How do you grip a helical surface crowded with aspartates and glutamates, with only modest nonpolar patches between them? Covering a carboxylate strips away its water, a cost the interface has to repay. That is the problem posed by this site on a DUF6457 domain-containing protein from Demequina.

Target sequence: MTEPATLDDWTAAVEAALGLAPGTVDTDAVLDLVREVAHGVMRPAGPIAAYLVGYAAGAARTDPHDGILAVEELVNGWESP

Starting antibody Fv: VH: QVQLVQSGAEVKKPGSSVKVSCKASGGNSKIKRVSWVRQAPGQGLEWMGWIKIRFDKTNYAQKFQGRVIITADESSNTAYMELNSLKSEDTAVYYCAKRRYRLIRSGGRPKTEESYIWGQGTMVTVSS VL: DIVLTQTPLSLPVSLGDQASISCRSSQSLLNAFGVNYLHWYLQKPGQSPKLLIYKASNRASGVPDRFSGSGSGTDFTLKISRVEAEDLGVYFCSQDINSFGITFGAGTKLELK

Predicted starting complex, target first:
């Protein structure tokens, strides 16, 4: 019987399909970002924030960790009704 | 409101070390990044370094490489700056600072104001 | 390292004068999206620095409209249209365009003639 695919296997496959170097994504950092945004803002905001962080880092050729920190600091100041 | 509260003033002898603490209190936010900046009497601001706490990444200004160690303890929401091999020219006020985003609601889309929150400063005097 | 050069280092004024302070960067502070990572602070004696202008031209909350920031890339200017007594102190520019560090200008002391 084949072993079930892991999240790492999926991530590696997506990286390959997009022509990205192995390990391009810091999955733990992205998952933590999504969780924090979902809790502090709303669930759909998580994936949107992750997309915007990736886009900003790619277009500006910057470390996505800096975008993650900025978004998380923004969540800290976000008011929920 | 989030505040950065620093440890008290210290008097040190040349050759010793000092460790200054910076605790974020108030509000619910964990500190994510902290910078350390110093200012000698009558002088300008010198950035010493920062820590990206969540990723345990540090960058130090070249002037302080080898003498400064910046750390943090996420559980206590506290950052630390240790400066070793103190000299008289290290006499200064030492500040911690963190980035603050402030949400501005203006009838349309939310707008963000970017600023820094500064600690009150810690005077370190190095004298024989 | 990105060097910020402020001119003048001392600016004597009379109250009501217009004041202008320059900050020149050794490298462009304009990012890929057209945002300038240049900020202006005022520091009064015995106090922490206070943000005046962020990202070249945006006034921080509570900053009077007599303060304005302009410039792009490597050359930036802070203007005060009518200097008041509360405006006296030392003005610093700073940059944080990349993840390797922050730098500050040497400061410009705004003082009475």

All structures and effects here are computed by structure prediction, not measured. Numbering runs sequentially along each chain rather than following an antibody scheme.

Initially, heavy-chain K32, R33, K52, R54 and K57 form salt bridges with the target, while heavy-chain F55, Y101 and L103 supply nonpolar contacts. Light-chain F33 covers the target's A56, A59 and A60. Each trial is compared with the parent, the best design so far, and mutations carry forward only where stated.

## Trial 1

Heavy-chain R33S+T112I is predicted to be neutral. Serine gives up arginine's salt bridge to target E73 and its contact with L69, but heavy-chain K98 takes over E73 and the isoleucine settles against target L74. These gains may offset the loss.

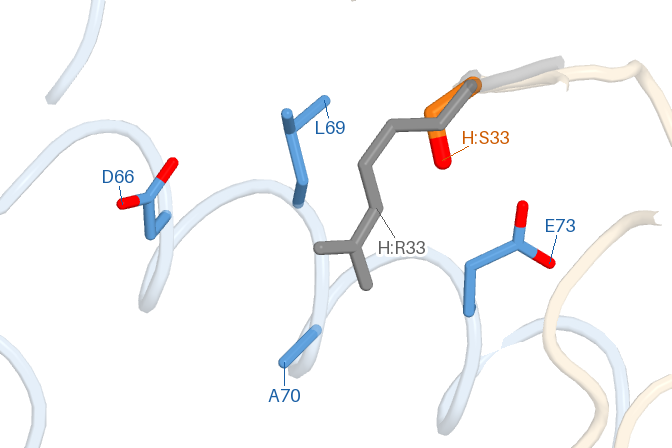
Heavy-chain R33S near target L69 and E73, with the old side chain gray, the new one orange and target residues blue. In every panel, a dashed line is a polar contact in that particular model; the text follows the consensus of the predictions, so the two can differ.

## Trial 2

Heavy-chain R33Q + light-chain F33Y is predicted to impair binding. Glutamine keeps target L69, and heavy-chain K98 again takes over E73. The tyrosine only grazes target Y55 and A59, so its hydroxyl may suit the alanine patch poorly. Two hydrogen bonds elsewhere also disappear.

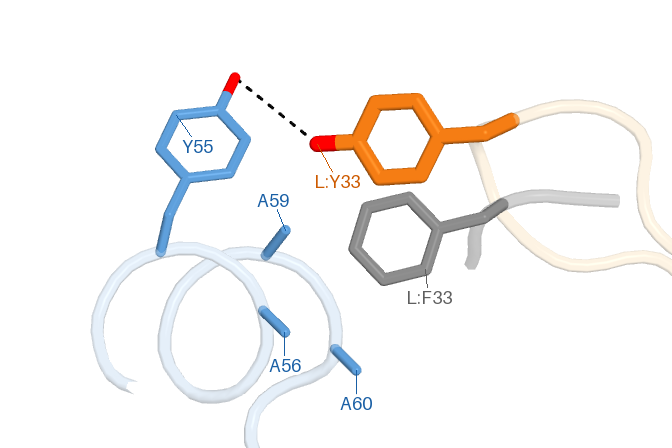
Light-chain F33Y beside target Y55, A56, A59 and A60.

## Trial 3

Heavy-chain R54W+K57H is computed to be unfavorable. In the parent, R54 pairs with target D32 and E72, and K57 with D63. The variant cannot be placed reliably, but removing two positive charges from beside these carboxylates is a plausible cause.

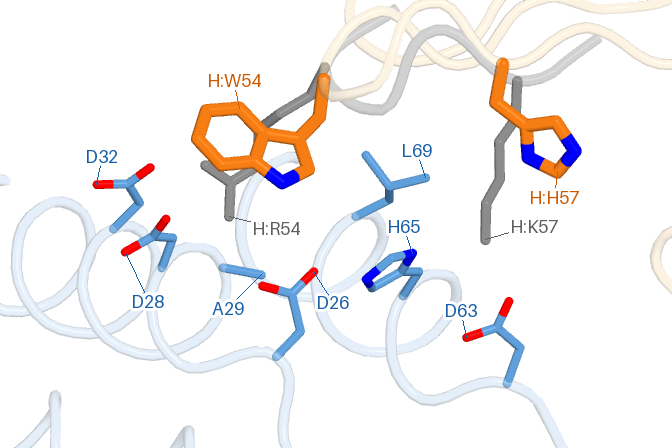
Heavy-chain R54W+K57H laid onto the parent's pose, near target D32, D63 and H65.

## Trial 4

Heavy-chain F55Y+R99P is predicted to improve binding, and this variant becomes the parent. Tyrosine keeps target A29, H65 and L69 but loses I68. Proline rests against target E73, which arginine hardly reached, and may also stiffen CDR-H3. Heavy-chain R54 shifts away from target A29 and E72 toward D32. Neither mutation can be credited alone.

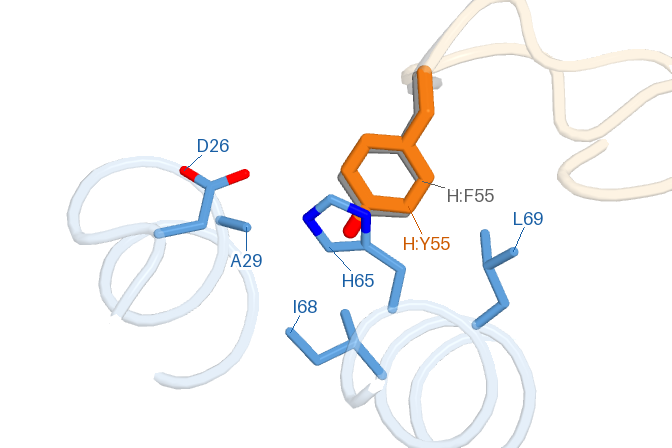
Heavy-chain F55Y among target A29, H65, I68 and L69.

## Trial 5

The prediction for heavy-chain K30R+Y55V is strongly deleterious. The parent's K30 makes a backbone hydrogen bond to target N76, and its Y55 spans A29, H65 and L69. Valine is probably too short to replace that ring, although no dependable pose emerges to check this.

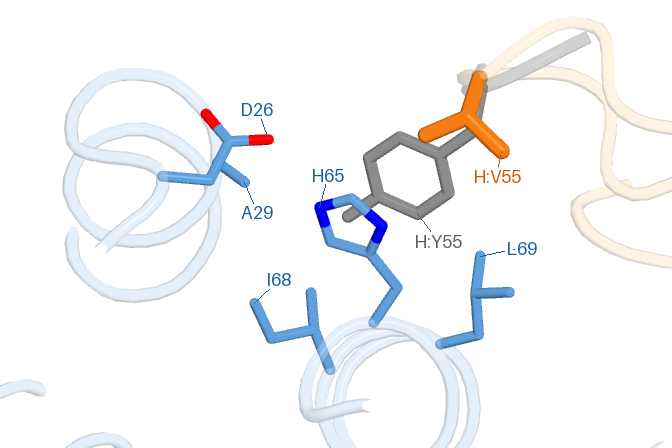
Heavy-chain Y55V laid onto the parent's pose, near target A29, H65 and L69.

## Trial 6

Heavy-chain N28Y+R54E is computed to be highly unfavorable. The antibody docks differently: position 28 moves from target N76 to S80 and P81, and position 54 from target D32 to H39. Repulsion between the new glutamate and D32 could contribute to the move.

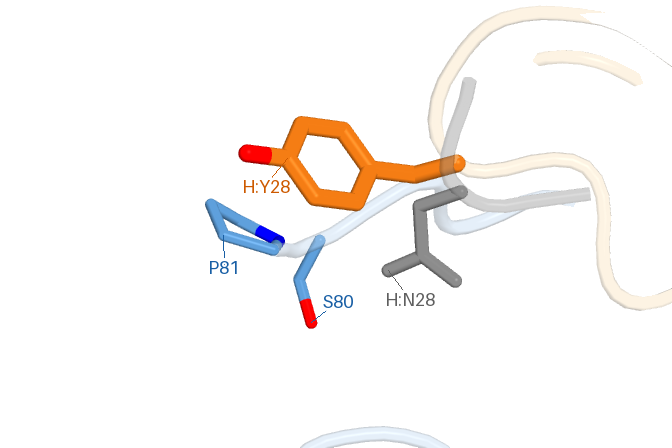
Heavy-chain N28Y near target S80 and P81, with the parent laid onto the new pose.

## Trial 7

Heavy-chain R33I + light-chain F33W is predicted to impair binding severely. Isoleucine loses target L69 and E73, and nearby heavy-chain contacts with E73 and N76 also go, although K98 picks up E73. Tryptophan still covers the three target alanines. That hints at trouble on the heavy-chain side, without clearing the larger ring.

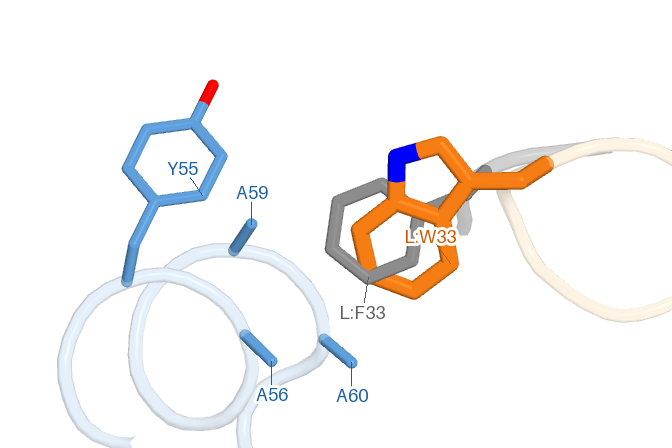
Light-chain F33W beside target Y55, A56, A59 and A60.

## Trial 8

Combining heavy-chain K30N + light-chain F33Y is predicted to be deleterious. Asparagine preserves the backbone hydrogen bond to target N76. Tyrosine retains only A59 of the target patch, and light-chain A32 loses A60. As in trial 2, a hydroxyl seems poorly suited to these methyl groups.

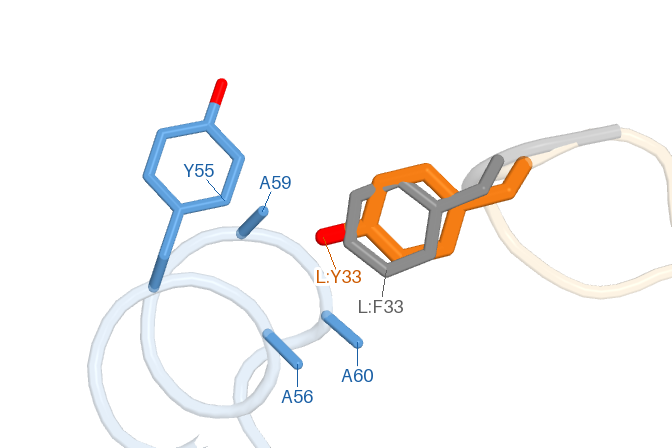
Light-chain F33Y with target Y55, A56, A59 and A60.

## Trial 9

Heavy-chain L103I + light-chain S99P is computed to be favorable, and both mutations carry forward into the new parent. Isoleucine keeps leucine's contact with target W78, while proline loses serine's marginal touch on D66. The benefit may be indirect, through loop shape: heavy-chain R105 now lies against target W78, and light-chain N98 hydrogen-bonds to D66. Heavy-chain K30 loses its bond to target N76.

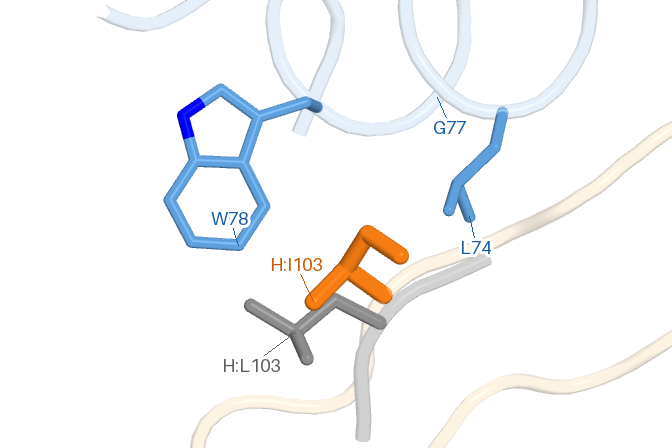
Heavy-chain L103I near target L74, G77 and W78.

## Trial 10

With heavy-chain R54K+S106K, predicted binding is essentially unchanged, so the parent stays. K54 keeps the salt bridge to target D32 and also reaches E72 and L69, suggesting that either cation can serve. Position 106 makes no stable contact before or after.

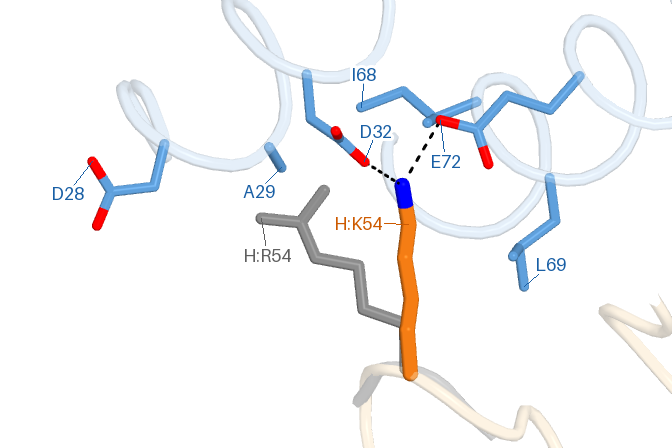
Heavy-chain R54K among target D32, L69 and E72.

## Trial 11

Heavy-chain K32L + light-chain N98K is predicted to impair binding. Leucine still touches target E72 and E73 but cannot reproduce lysine's salt bridges to E36 and E72. On the light chain, the new lysine loses asparagine's hydrogen bond to target D66. Either polar loss could matter.

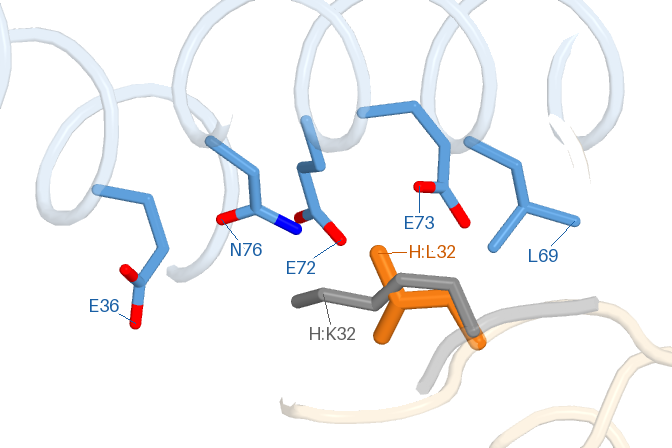
Heavy-chain K32L near target E36, E72 and E73.

## Trial 12

Heavy-chain K32L + light-chain F100Y is computed to be unfavorable. The salt bridges from position 32 to target E36 and E72 vanish again, while neither aromatic at position 100 holds a target contact. This strengthens the case for the lysine's charge, though contacts elsewhere with target D66, E73 and W78 are also lost.

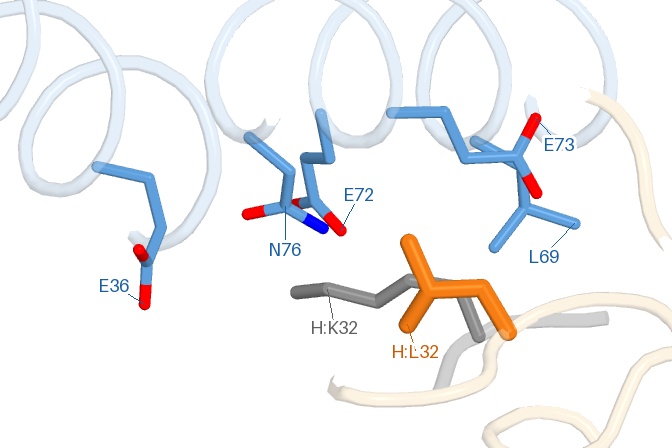
Heavy-chain K32L with target E36, E72, E73 and N76.

## Trial 13

Heavy-chain R54K+P99N is predicted to be strongly deleterious. Lysine pairs with target E72 instead of D32, asparagine scarcely meets E73, and heavy-chain R33 lets go of target L69 and E73. Since R54K is tolerated in trial 10, the likelier cause is losing proline, which may organize its neighbors.

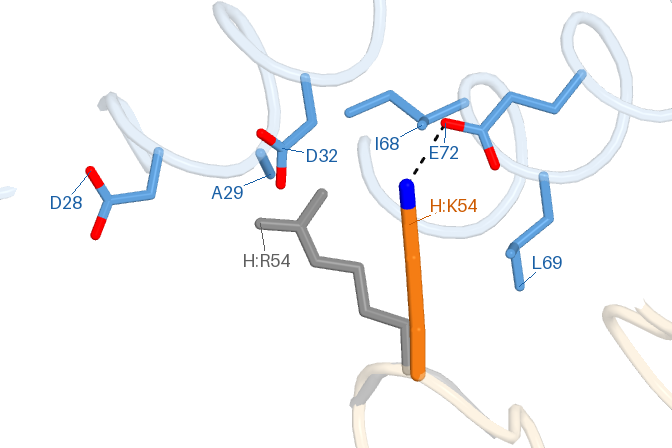
Heavy-chain R54K near target A29, D32 and E72.

## Trial 14

For heavy-chain R54T+Y101H, the computed effect is highly unfavorable. The pose changes, with threonine meeting target H39 and the D32 salt bridge gone. Where tyrosine covered target A70, E73 and L74, histidine sits at L74 and G77. Losing a charge and a broad ring together may leave the original pose poorly anchored.

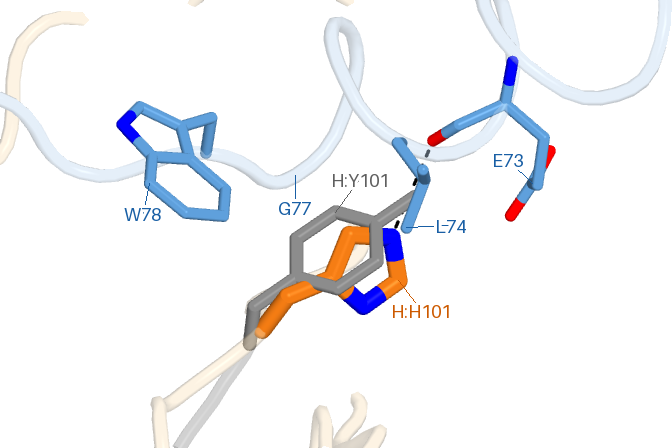
Heavy-chain Y101H near target E73, L74 and G77, with the parent laid onto the new pose.

## Trial 15

Heavy-chain R33K + light-chain N98L is predicted to be neutral and is not kept. Lysine drops arginine's bonds to target E73, and leucine touches D66 without hydrogen bonding. New salt bridges, from heavy-chain K98 to target E73 and heavy-chain K52 to target D63, may compensate.

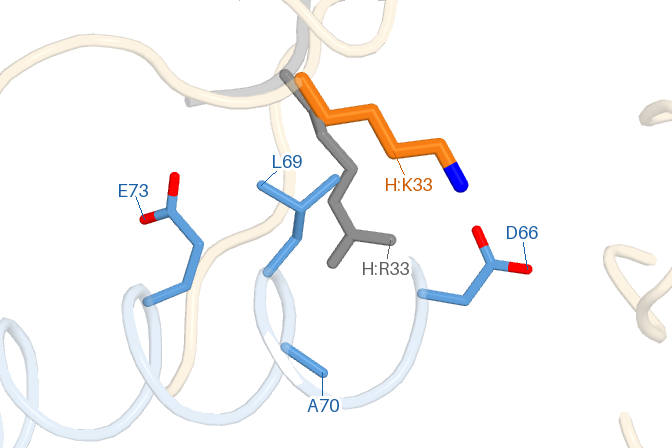
Heavy-chain R33K among target D66, L69 and E73.

## Trial 16

Heavy-chain Y101A + light-chain F33L is predicted to impair binding. Leucine still covers the target's alanine patch, whereas A101 keeps target E73 and L74 but no longer reaches A70. Heavy-chain R33 also releases E73. The missing tyrosine ring is the more visible loss, but leucine may contribute.

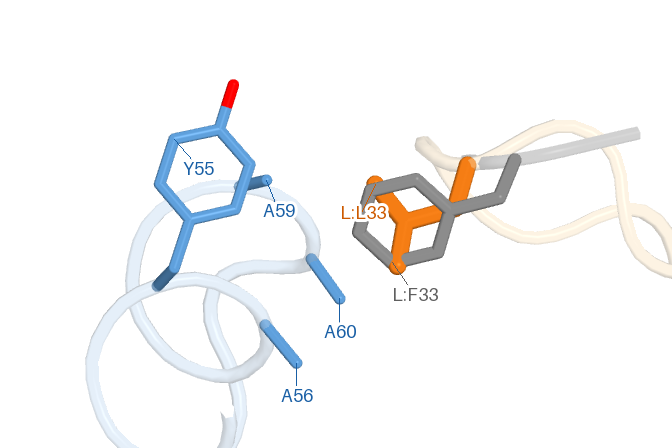
Light-chain F33L beside target A56, A59 and A60.

## Trial 17

Heavy-chain Y101D+R105Q is computed to be very unfavorable. In the parent, Y101 lies over target A70, E73 and L74, and R105 holds W78 through packing and a hydrogen bond to its backbone. The variant's placement is uncertain, but aspartate would be expected to repel E73 and suit the nonpolar neighbors badly.

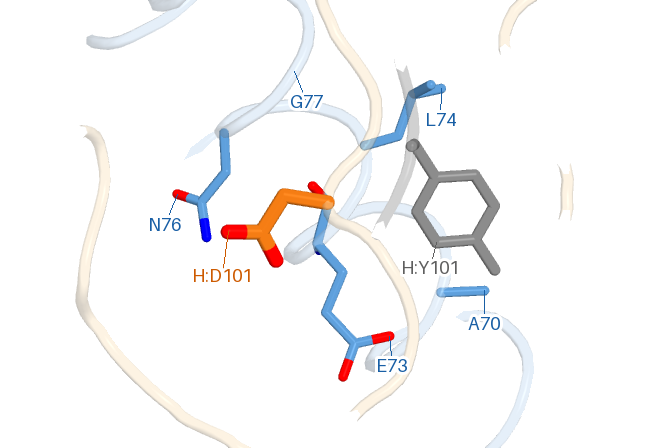
Heavy-chain Y101D laid onto the parent's pose, near target A70, E73 and L74.

## What this target wants

The best design comes from trial 9 and carries heavy-chain F55Y+R99P+L103I and light-chain S99P. It is predicted to bind far better than the start, with moderate confidence in the modelled interface.

Final sequence: VH: QVQLVQSGAEVKKPGSSVKVSCKASGGNSKIKRVSWVRQAPGQGLEWMGWIKIRYDKTNYAQKFQGRVIITADESSNTAYMELNSLKSEDTAVYYCAKPRYRIIRSGGRPKTEESYIWGQGTMVTVSS VL: DIVLTQTPLSLPVSLGDQASISCRSSQSLLNAFGVNYLHWYLQKPGQSPKLLIYKASNRASGVPDRFSGSGSGTDFTLKISRVEAEDLGVYFCSQDINPFGITFGAGTKLELK

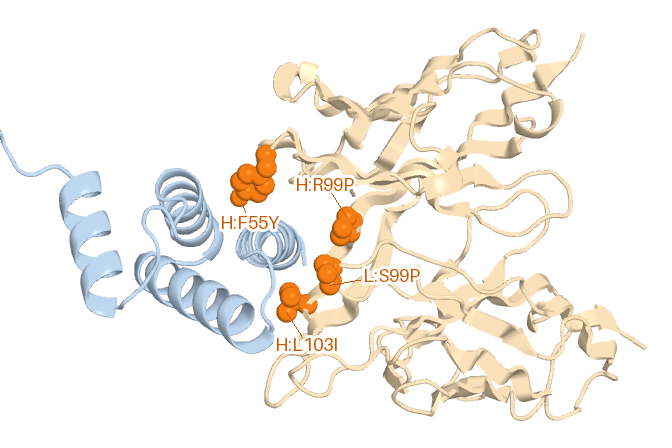
The final complex, with the target pale blue, the binder pale orange and side chains that differ from the start as orange spheres.

The predictions favor positive charges that meet specific carboxylates: heavy-chain K32 at target E36 and E72, and arginine or lysine at heavy-chain 54 near target D32. Heavy-chain K52 and K57 pair with target D66 and D63. Heavy-chain R33 is sometimes replaceable, although K98 taking over target E73 does not guarantee a neutral result.

Between the charges, they favor aromatic rings at heavy-chain 55 and 101, an aliphatic residue at heavy-chain 103 beside R105 on target W78, and light-chain F33 on the alanine patch. Proline at position 99 of each chain accompanies a predicted gain, possibly by shaping the loops, and light-chain N98 offers target D66 a hydrogen bond.

They argue against removing the cations at heavy-chain 32 and 54, placing acids at heavy-chain 54 or 101, shrinking the heavy-chain rings, or putting tyrosine at light-chain 33. Because every trial changes two residues, these single-position preferences remain inferences.